The target is a DUF3718 domain-containing protein from Chromatiaceae.

Target sequence: MRVAWMGLALAATPALAQLALQAFEIVLARAGVSCDAIDRTQPIGTASSGDTLVAVACKNGERQVVRIHKNNSVSYMTTCSELKTRTGIACFENQ

Starting nanobody, numbered sequentially along the chain: QVQLVESGGGLVQAGGSLRLSCAASGFTVSNYAHRWYRQAPGKEREWVAAIESLSDETYYADSVKGRFTISRDNAKNTVYLQMNSLKPEDTAVYYCNVYMRIGPGKYRNYWGQGTQVTVSA

Folding the sequences together gives this model.
Amino acid sequence: MRVAWMGLALAATPALAQLALQAFEIVLARAGVSCDAIDRTQPIGTASSGDTLVAVACKNGERQVVRIHKNNSVSYMTTCSELKTRTGIACFENQ
Amino acid sequence: QVQLVESGGGLVQAGGSLRLSCAASGFTVSNYAHRWYRQAPGKEREWVAAIESLSDETYYADSVKGRFTISRDNAKNTVYLQMNSLKPEDTAVYYCNVYMRIGPGKYRNYWGQGTQVTVSA
């Protein structure tokens, strides 16, 4: 799944924001992760590969991490709790 | 006891490089996630870089990506921050941190004392 990751913030249009959210919803569904609706998202850093990590909070309380790759595709990475265990990075607080 | 000691800070001109070291004792660095933070006067401490436990994958704040590299030398039980293309806005006290599992579902942060980095124009 490819999305224009920085265009979401710069364009500030409902259509671009909706496309990014749709991509996140699709990858979470494909990963078998329970996410009824996305409540908020937050970029949380860049991996050495160049991928952008984005935290996704679901309304059902699930907290997930997706990666946006350099080619603008999106993949599911892990839960926020597992990211914290592996790296110490917090999903929604000042890191 | 867990201990972290930073060194390698100093004064450097813009465009220059420094390597910070974080010598660890009381634990094995490869078993835990390590992070670098920095704090400029009058500002909140900000995350700079992280390295995963048991792997070499690394992560960076947008303000430093492409310029800074976190690494680990397991033989020396030491974590490094290589800082290239330094800018005056990189001026701060730099802290290393280990995020340690101390029990089932229980985690603790340990911090070093910090090392000053000053980048002059």
């Amino acid at each position: 799944m490819r999305v224009a990751w920085m265009g979401l913030a710069l364009a500030a249009t409902p259509a671009l924001a909706q496309l990014a959210l749709q991509a996140f919803e699709i990858v979470l569904a494909r990963a078998g992760v329970s996410c009824d609706a996305i409540d908020r998202t937050q970029p949380i850093g860049t991996a050495s590969s160049g991928d952008t990590l984005v935290a996704v909070a679901c309304k059902n309380g699930e907290r997930q991490v997706v990666r946006i790759h350099k080619n603008n595709s999106v993949s599911y990475m892990t839960t926020c709790s597992e990211l914290k265990t592996r790296t110490g990075i917090a999903c929604f607080e000042n890191q | 006891q867990v201990q972290l000691v930073e060194s390698g800070g100093g004064l450097v001109q813009a465009g220059g490089s420094l390597r910070l070291s974080c010598a660890a004792s009381g634990f094995t660095v490869s078993n835990y996630a390590h992070r670098w933070y920095r704090q400029a006067p009058g500002k909140e401490r900000e995350w700079v870089a992280a390295i995963e436990s048991l792997s070499d994958e690394t992560y960076y704040a947008d303000s430093v990506k492409g310029r800074f590299t976190i690494s680990r030398d397991n033989a020396k039980n030491t974590v490094y921050l290589q800082m290239n293309s330094l800018k005056p806005e990189d001026t701060a006290v730099y802290y290393c941190n280990v995020y340690m599992r101390i029990g089932p579902g229980k985690y603790r942060n340990y911090w070093g004392q910090g090392t000053q980095v000053t980048v002059s124009a």

All structures and binding effects described here are computed predictions rather than measurements.

## Variant 1: L54S

L54S is predicted to be helpful and enters the parent sequence. Neither leucine nor serine at this CDR2 position makes a lasting target contact, and binder Y107 loses its hydrogen bond to target T85, so the contacts do not explain the gain.

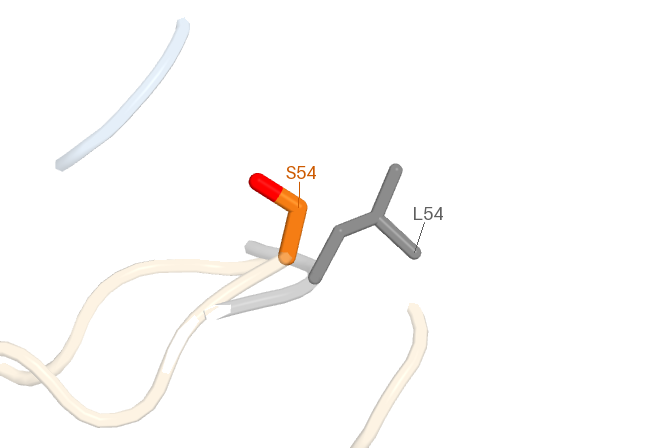
L54S, with no target residue near enough to draw; close-ups show old side chains in gray, new ones in orange and target residues in blue. Here and below, any dashes link polar atoms that lie close in one sampled model; the text goes by what most predictions agree on, which may be fewer bonds.

## Variant 2: Y59W+Y107I

Y59W+Y107I is predicted to be very harmful, and no reliable complex emerges. In the parent, CDR2 residue Y59 rests against target A47, L53, T87 and I89, while CDR3 residue Y107 only grazes target T85. Tryptophan may be too large for that hydrophobic patch, although the two effects cannot be separated.

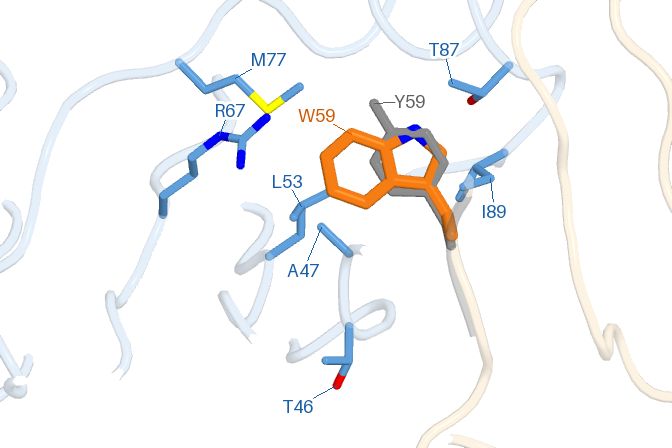
Y59W with target residues including A47, L53, T87 and I89.

## Variant 3: E57S+Y99R

The pair E57S+Y99R is predicted to be very harmful, leaving the binding mode uncertain. Serine cannot keep the salt bridge from CDR2 residue E57 to target R67. In CDR3, arginine brings positive charge where Y99 lay against target K84 and G88. Either could contribute.

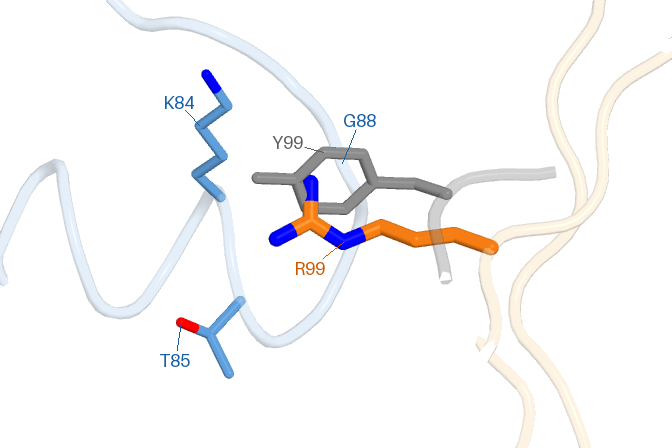
Y99R with target K84, T85 and G88.

## Variant 4: E52D+Y99R

E52D+Y99R is predicted to be harmless but no improvement, so the parent stays. In CDR2, D52 retains the salt bridge to target R86 and the packing on target T87. R99 sits near the like charge of target K84 but hydrogen-bonds to its backbone, which may compensate. Tolerance of arginine here points toward E57S as the problem in variant 3.

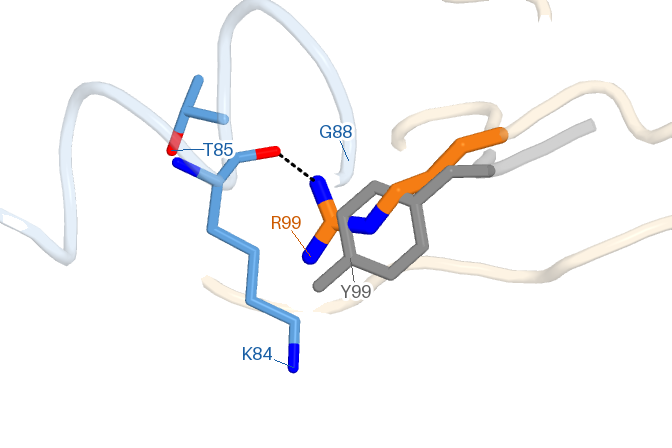
Y99R beside target K84, T85 and G88.

## Variant 5: S53L+Y59T

Combining S53L+Y59T is predicted to be very harmful, with no dependable pose. Binder S53, in CDR2, shares a backbone hydrogen bond with target R86, which leucine could in principle keep. Threonine is probably too short to cover the patch under Y59, but neither mutation is tested alone.

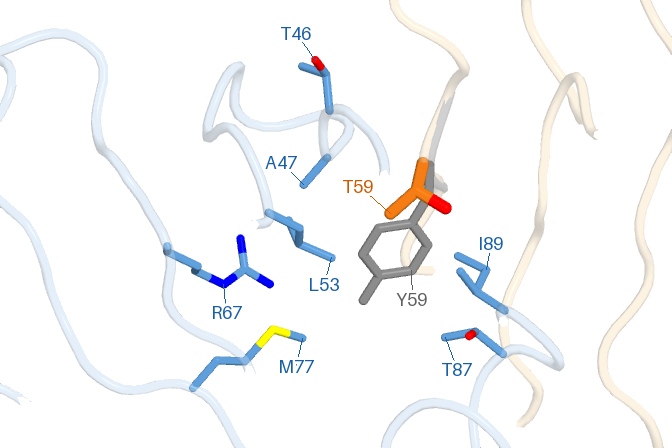
Y59T laid onto the parent's pose, with target residues including A47, L53, T87 and I89.

## Variant 6: Y59D+Y99F

Y59D+Y99F is predicted to be very harmful and yields no convincing complex. Phenylalanine keeps the ring that meets target K84 and G88, whereas aspartate puts a short, charged group by the hydrophobic target L53 and I89. Y59D is therefore the likelier cause.

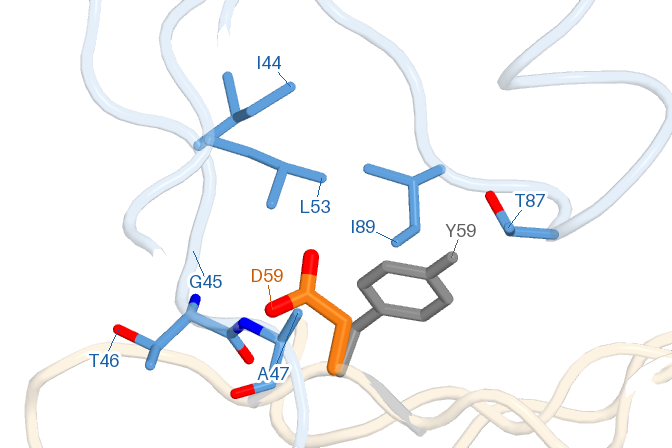
Y59D laid onto the parent's pose, with target residues including A47, L53, T87 and I89.

## Variant 7: E57D

On its own, E57D is predicted to be very harmful, and the nanobody can no longer be placed reliably. Aspartate keeps the charge but is one methylene shorter, which suggests that the salt bridge to target R67 needs glutamate's reach.

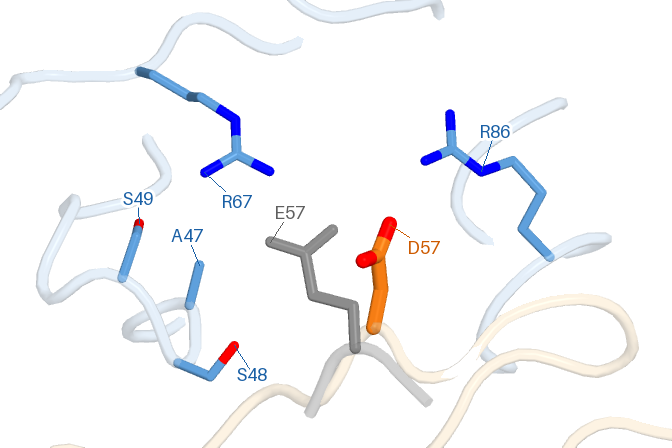
E57D with target R67, R86 and A47 to S49.

## Variant 8: Y99F+Y107E

Y99F+Y107E is predicted to be helpful, and both mutations are carried forward. F99 packs against target K84 and G88 as tyrosine did, while E107 replaces a glancing contact with target T85 by a salt bridge to target K84. The backbone of binder T58 also gains a hydrogen bond to target S48. The charge pair is a plausible source of the gain, though it is not isolated.

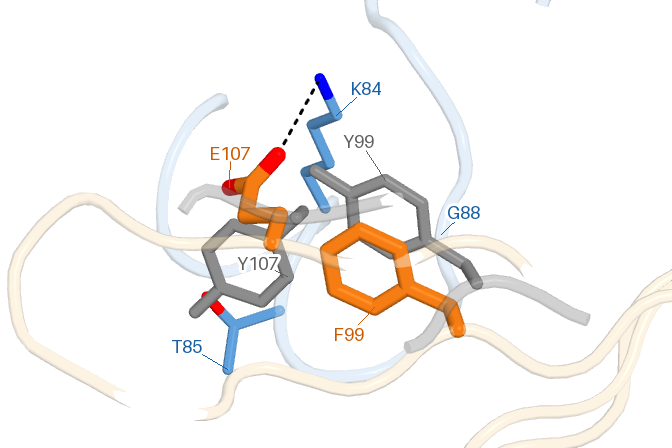
Y99F+Y107E with target K84, T85 and G88.

## Variant 9: R35F

The single mutation R35F is predicted to be very harmful, giving no trustworthy pose. In CDR1, R35 lies against target G88 and hydrogen-bonds to its backbone. A rigid ring cannot donate that bond and may also crowd the loop.

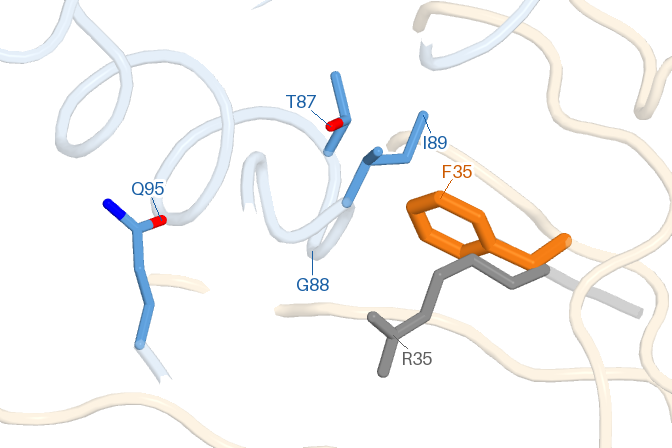
R35F with target T87, G88, I89 and Q95.

## Variant 10: A50P+F99L

Together, A50P+F99L are predicted to be harmful. In CDR2, P50 adds target T87 to alanine's contact with target I89, but L99 leaves target K84 and G88 and merely brushes target T85 and R86. Binder A33 and R35 also lose their contacts with target T87 and G88, suggesting a looser hold on this segment.

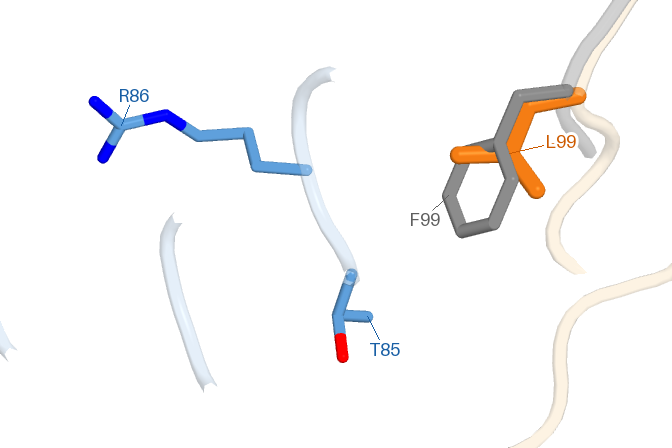
F99L with target T85 and R86, the old binder laid onto the new pose.

## Variant 11: E52D+F99R

E52D+F99R is predicted to be harmful. D52 still pairs with target R86, but R99 sits near target K84 without the backbone hydrogen bond of variant 4, and the salt bridge from binder E107 to that lysine disappears. The same residues may cost more now because this parent has a charge pair to lose.

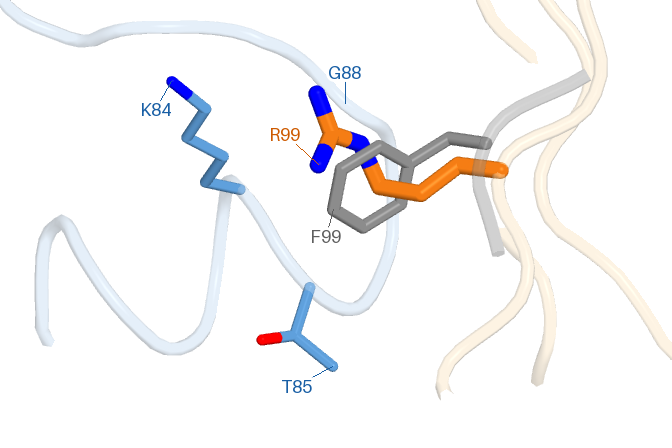
F99R with target K84, T85 and G88.

## Variant 12: R35N+R101Q

R35N+R101Q is predicted to be helpful and becomes the parent sequence. N35 hydrogen-bonds to the backbone of target T87, replacing arginine's contacts with target G88. In CDR3, Q101 only skims target T85, as arginine did. Both mutations remove positive charge, which may suit a segment bearing target K84 and R86, but their shares are unknown.

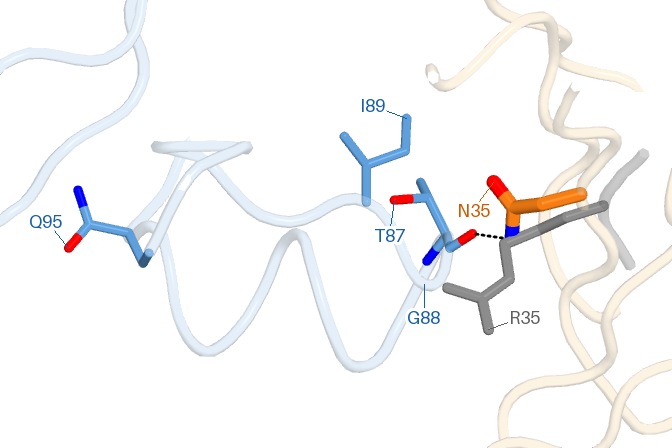
R35N with target T87, G88, I89 and Q95.

## Variant 13: E57F+F99Y

The combination E57F+F99Y is predicted to be harmful. F57 gives up the salt bridge to target R67 for a faint contact with target S48. Y99 keeps the packing on target K84 and G88 and adds target T85, so the missing salt bridge is the likelier explanation.

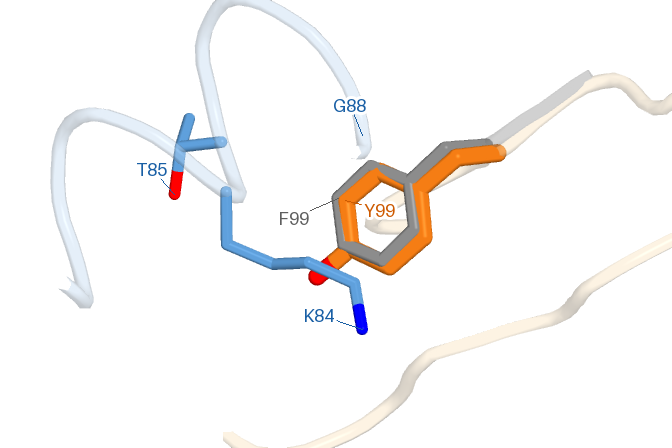
F99Y with target K84, T85 and G88.

## Variant 14: A33V

A33V alone is predicted to be very harmful, with no credible binding arrangement. This CDR1 alanine sits directly against target T87, and there is probably no room for valine's branched side chain.

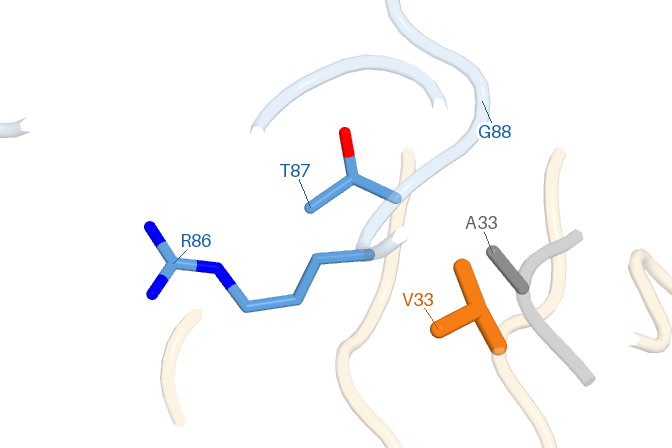
A33V with target R86, T87 and G88.

## Variant 15: T58I+F99K

T58I+F99K is predicted to be very harmful. In CDR2, I58 keeps one of two hydrogen bonds to target S48 and packs against it. K99 leaves target K84 for target T87 while still touching target G88, possibly reflecting charge repulsion. Binder A33 and N35 lose target T87, although N35 and framework Y37 gain hydrogen bonds to the target G88 backbone. These exchanges do not fully explain so large a loss.

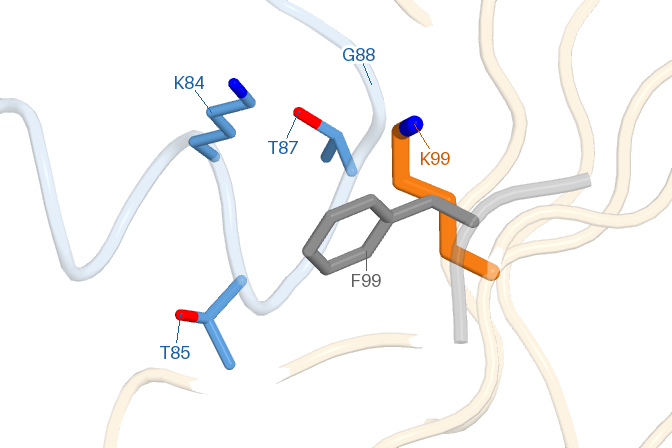
F99K with target K84, T85, T87 and G88.

## Variant 16: N35R+E57N

N35R+E57N is predicted to be very harmful. R35 returns to its contacts with target G88, while neutral N57 loses target R67 and finds no other stable partner. Binder T58 also drops a hydrogen bond to target S48. Since earlier parents accommodate R35, the lost salt bridge probably matters more.

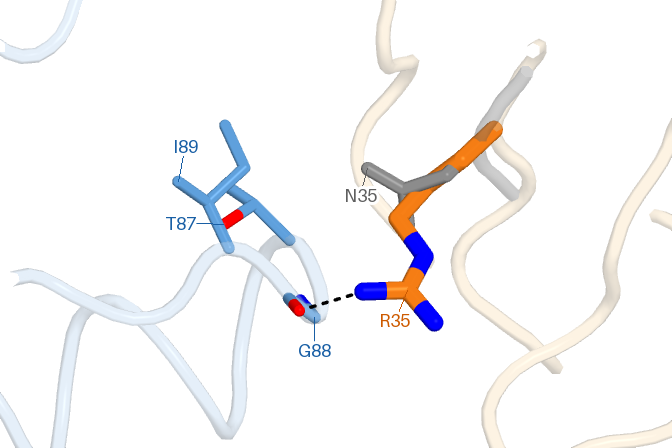
N35R with target T87, G88 and I89.

## Variant 17: A50Y

By itself, A50Y is predicted to be very harmful, and no well-defined complex results. Alanine's methyl group meets target I89, in a space that is likely too tight for a tyrosine ring.

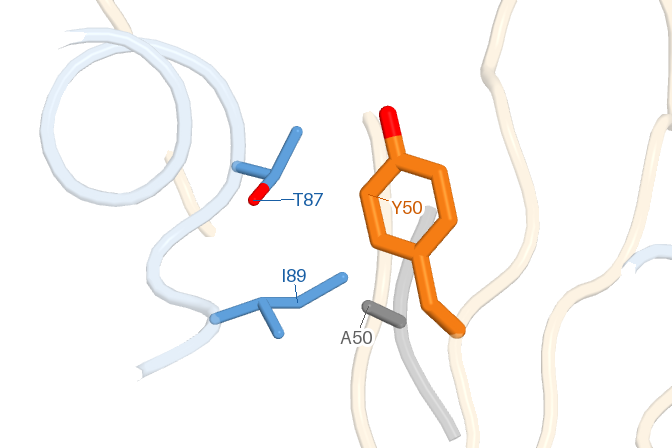
A50Y with target T87 and I89.

## What the predictions favor

The best design is variant 12, carrying R35N+L54S+Y99F+R101Q+Y107E. It is predicted to bind much better than the starting nanobody, with moderate confidence in the interface.

Final sequence: QVQLVESGGGLVQAGGSLRLSCAASGFTVSNYAHNWYRQAPGKEREWVAAIESSSDETYYADSVKGRFTISRDNAKNTVYLQMNSLKPEDTAVYYCNVFMQIGPGKERNYWGQGTQVTVSA

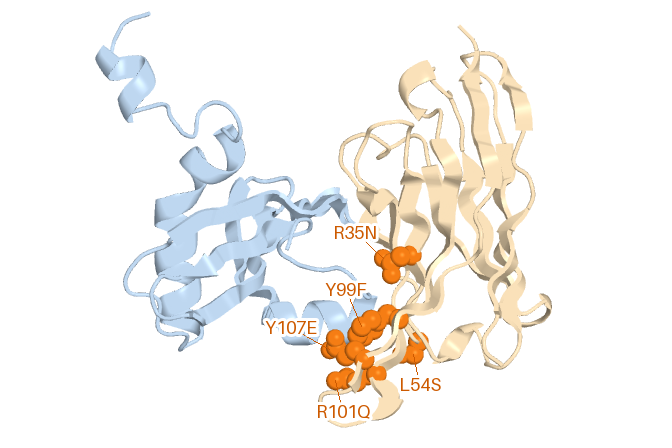
The final complex, with the target pale blue, the binder pale orange and side chains that differ from the start as orange spheres.

The predictions favor acidic binder residues facing three positive target residues: E57 for R67, E52 for R86 and E107 for K84. Position 57 appears to need glutamate specifically, whereas aspartate can keep the salt bridge at 52.

Around target T87 to I89, they favor alanine at binder positions 33 and 50 and a hydrogen-bond donor such as asparagine at 35. Tyrosine suits position 59, covering target A47, L53, T87 and I89, and an aromatic ring suits 99, against target K84 and G88. Backbone hydrogen bonds from binder S53, T58 and Y60 to target R86, S48 and T46, respectively, complete the modelled interface, together with untested framework contacts from W47, D62 and K65.

The predictions argue against added bulk at 33 or 50, phenylalanine at 35, and shortening or neutralizing E57. Replacing Y59, or placing positive charge at 99 once E107 is present, also looks unfavorable, although that evidence comes only from paired mutations.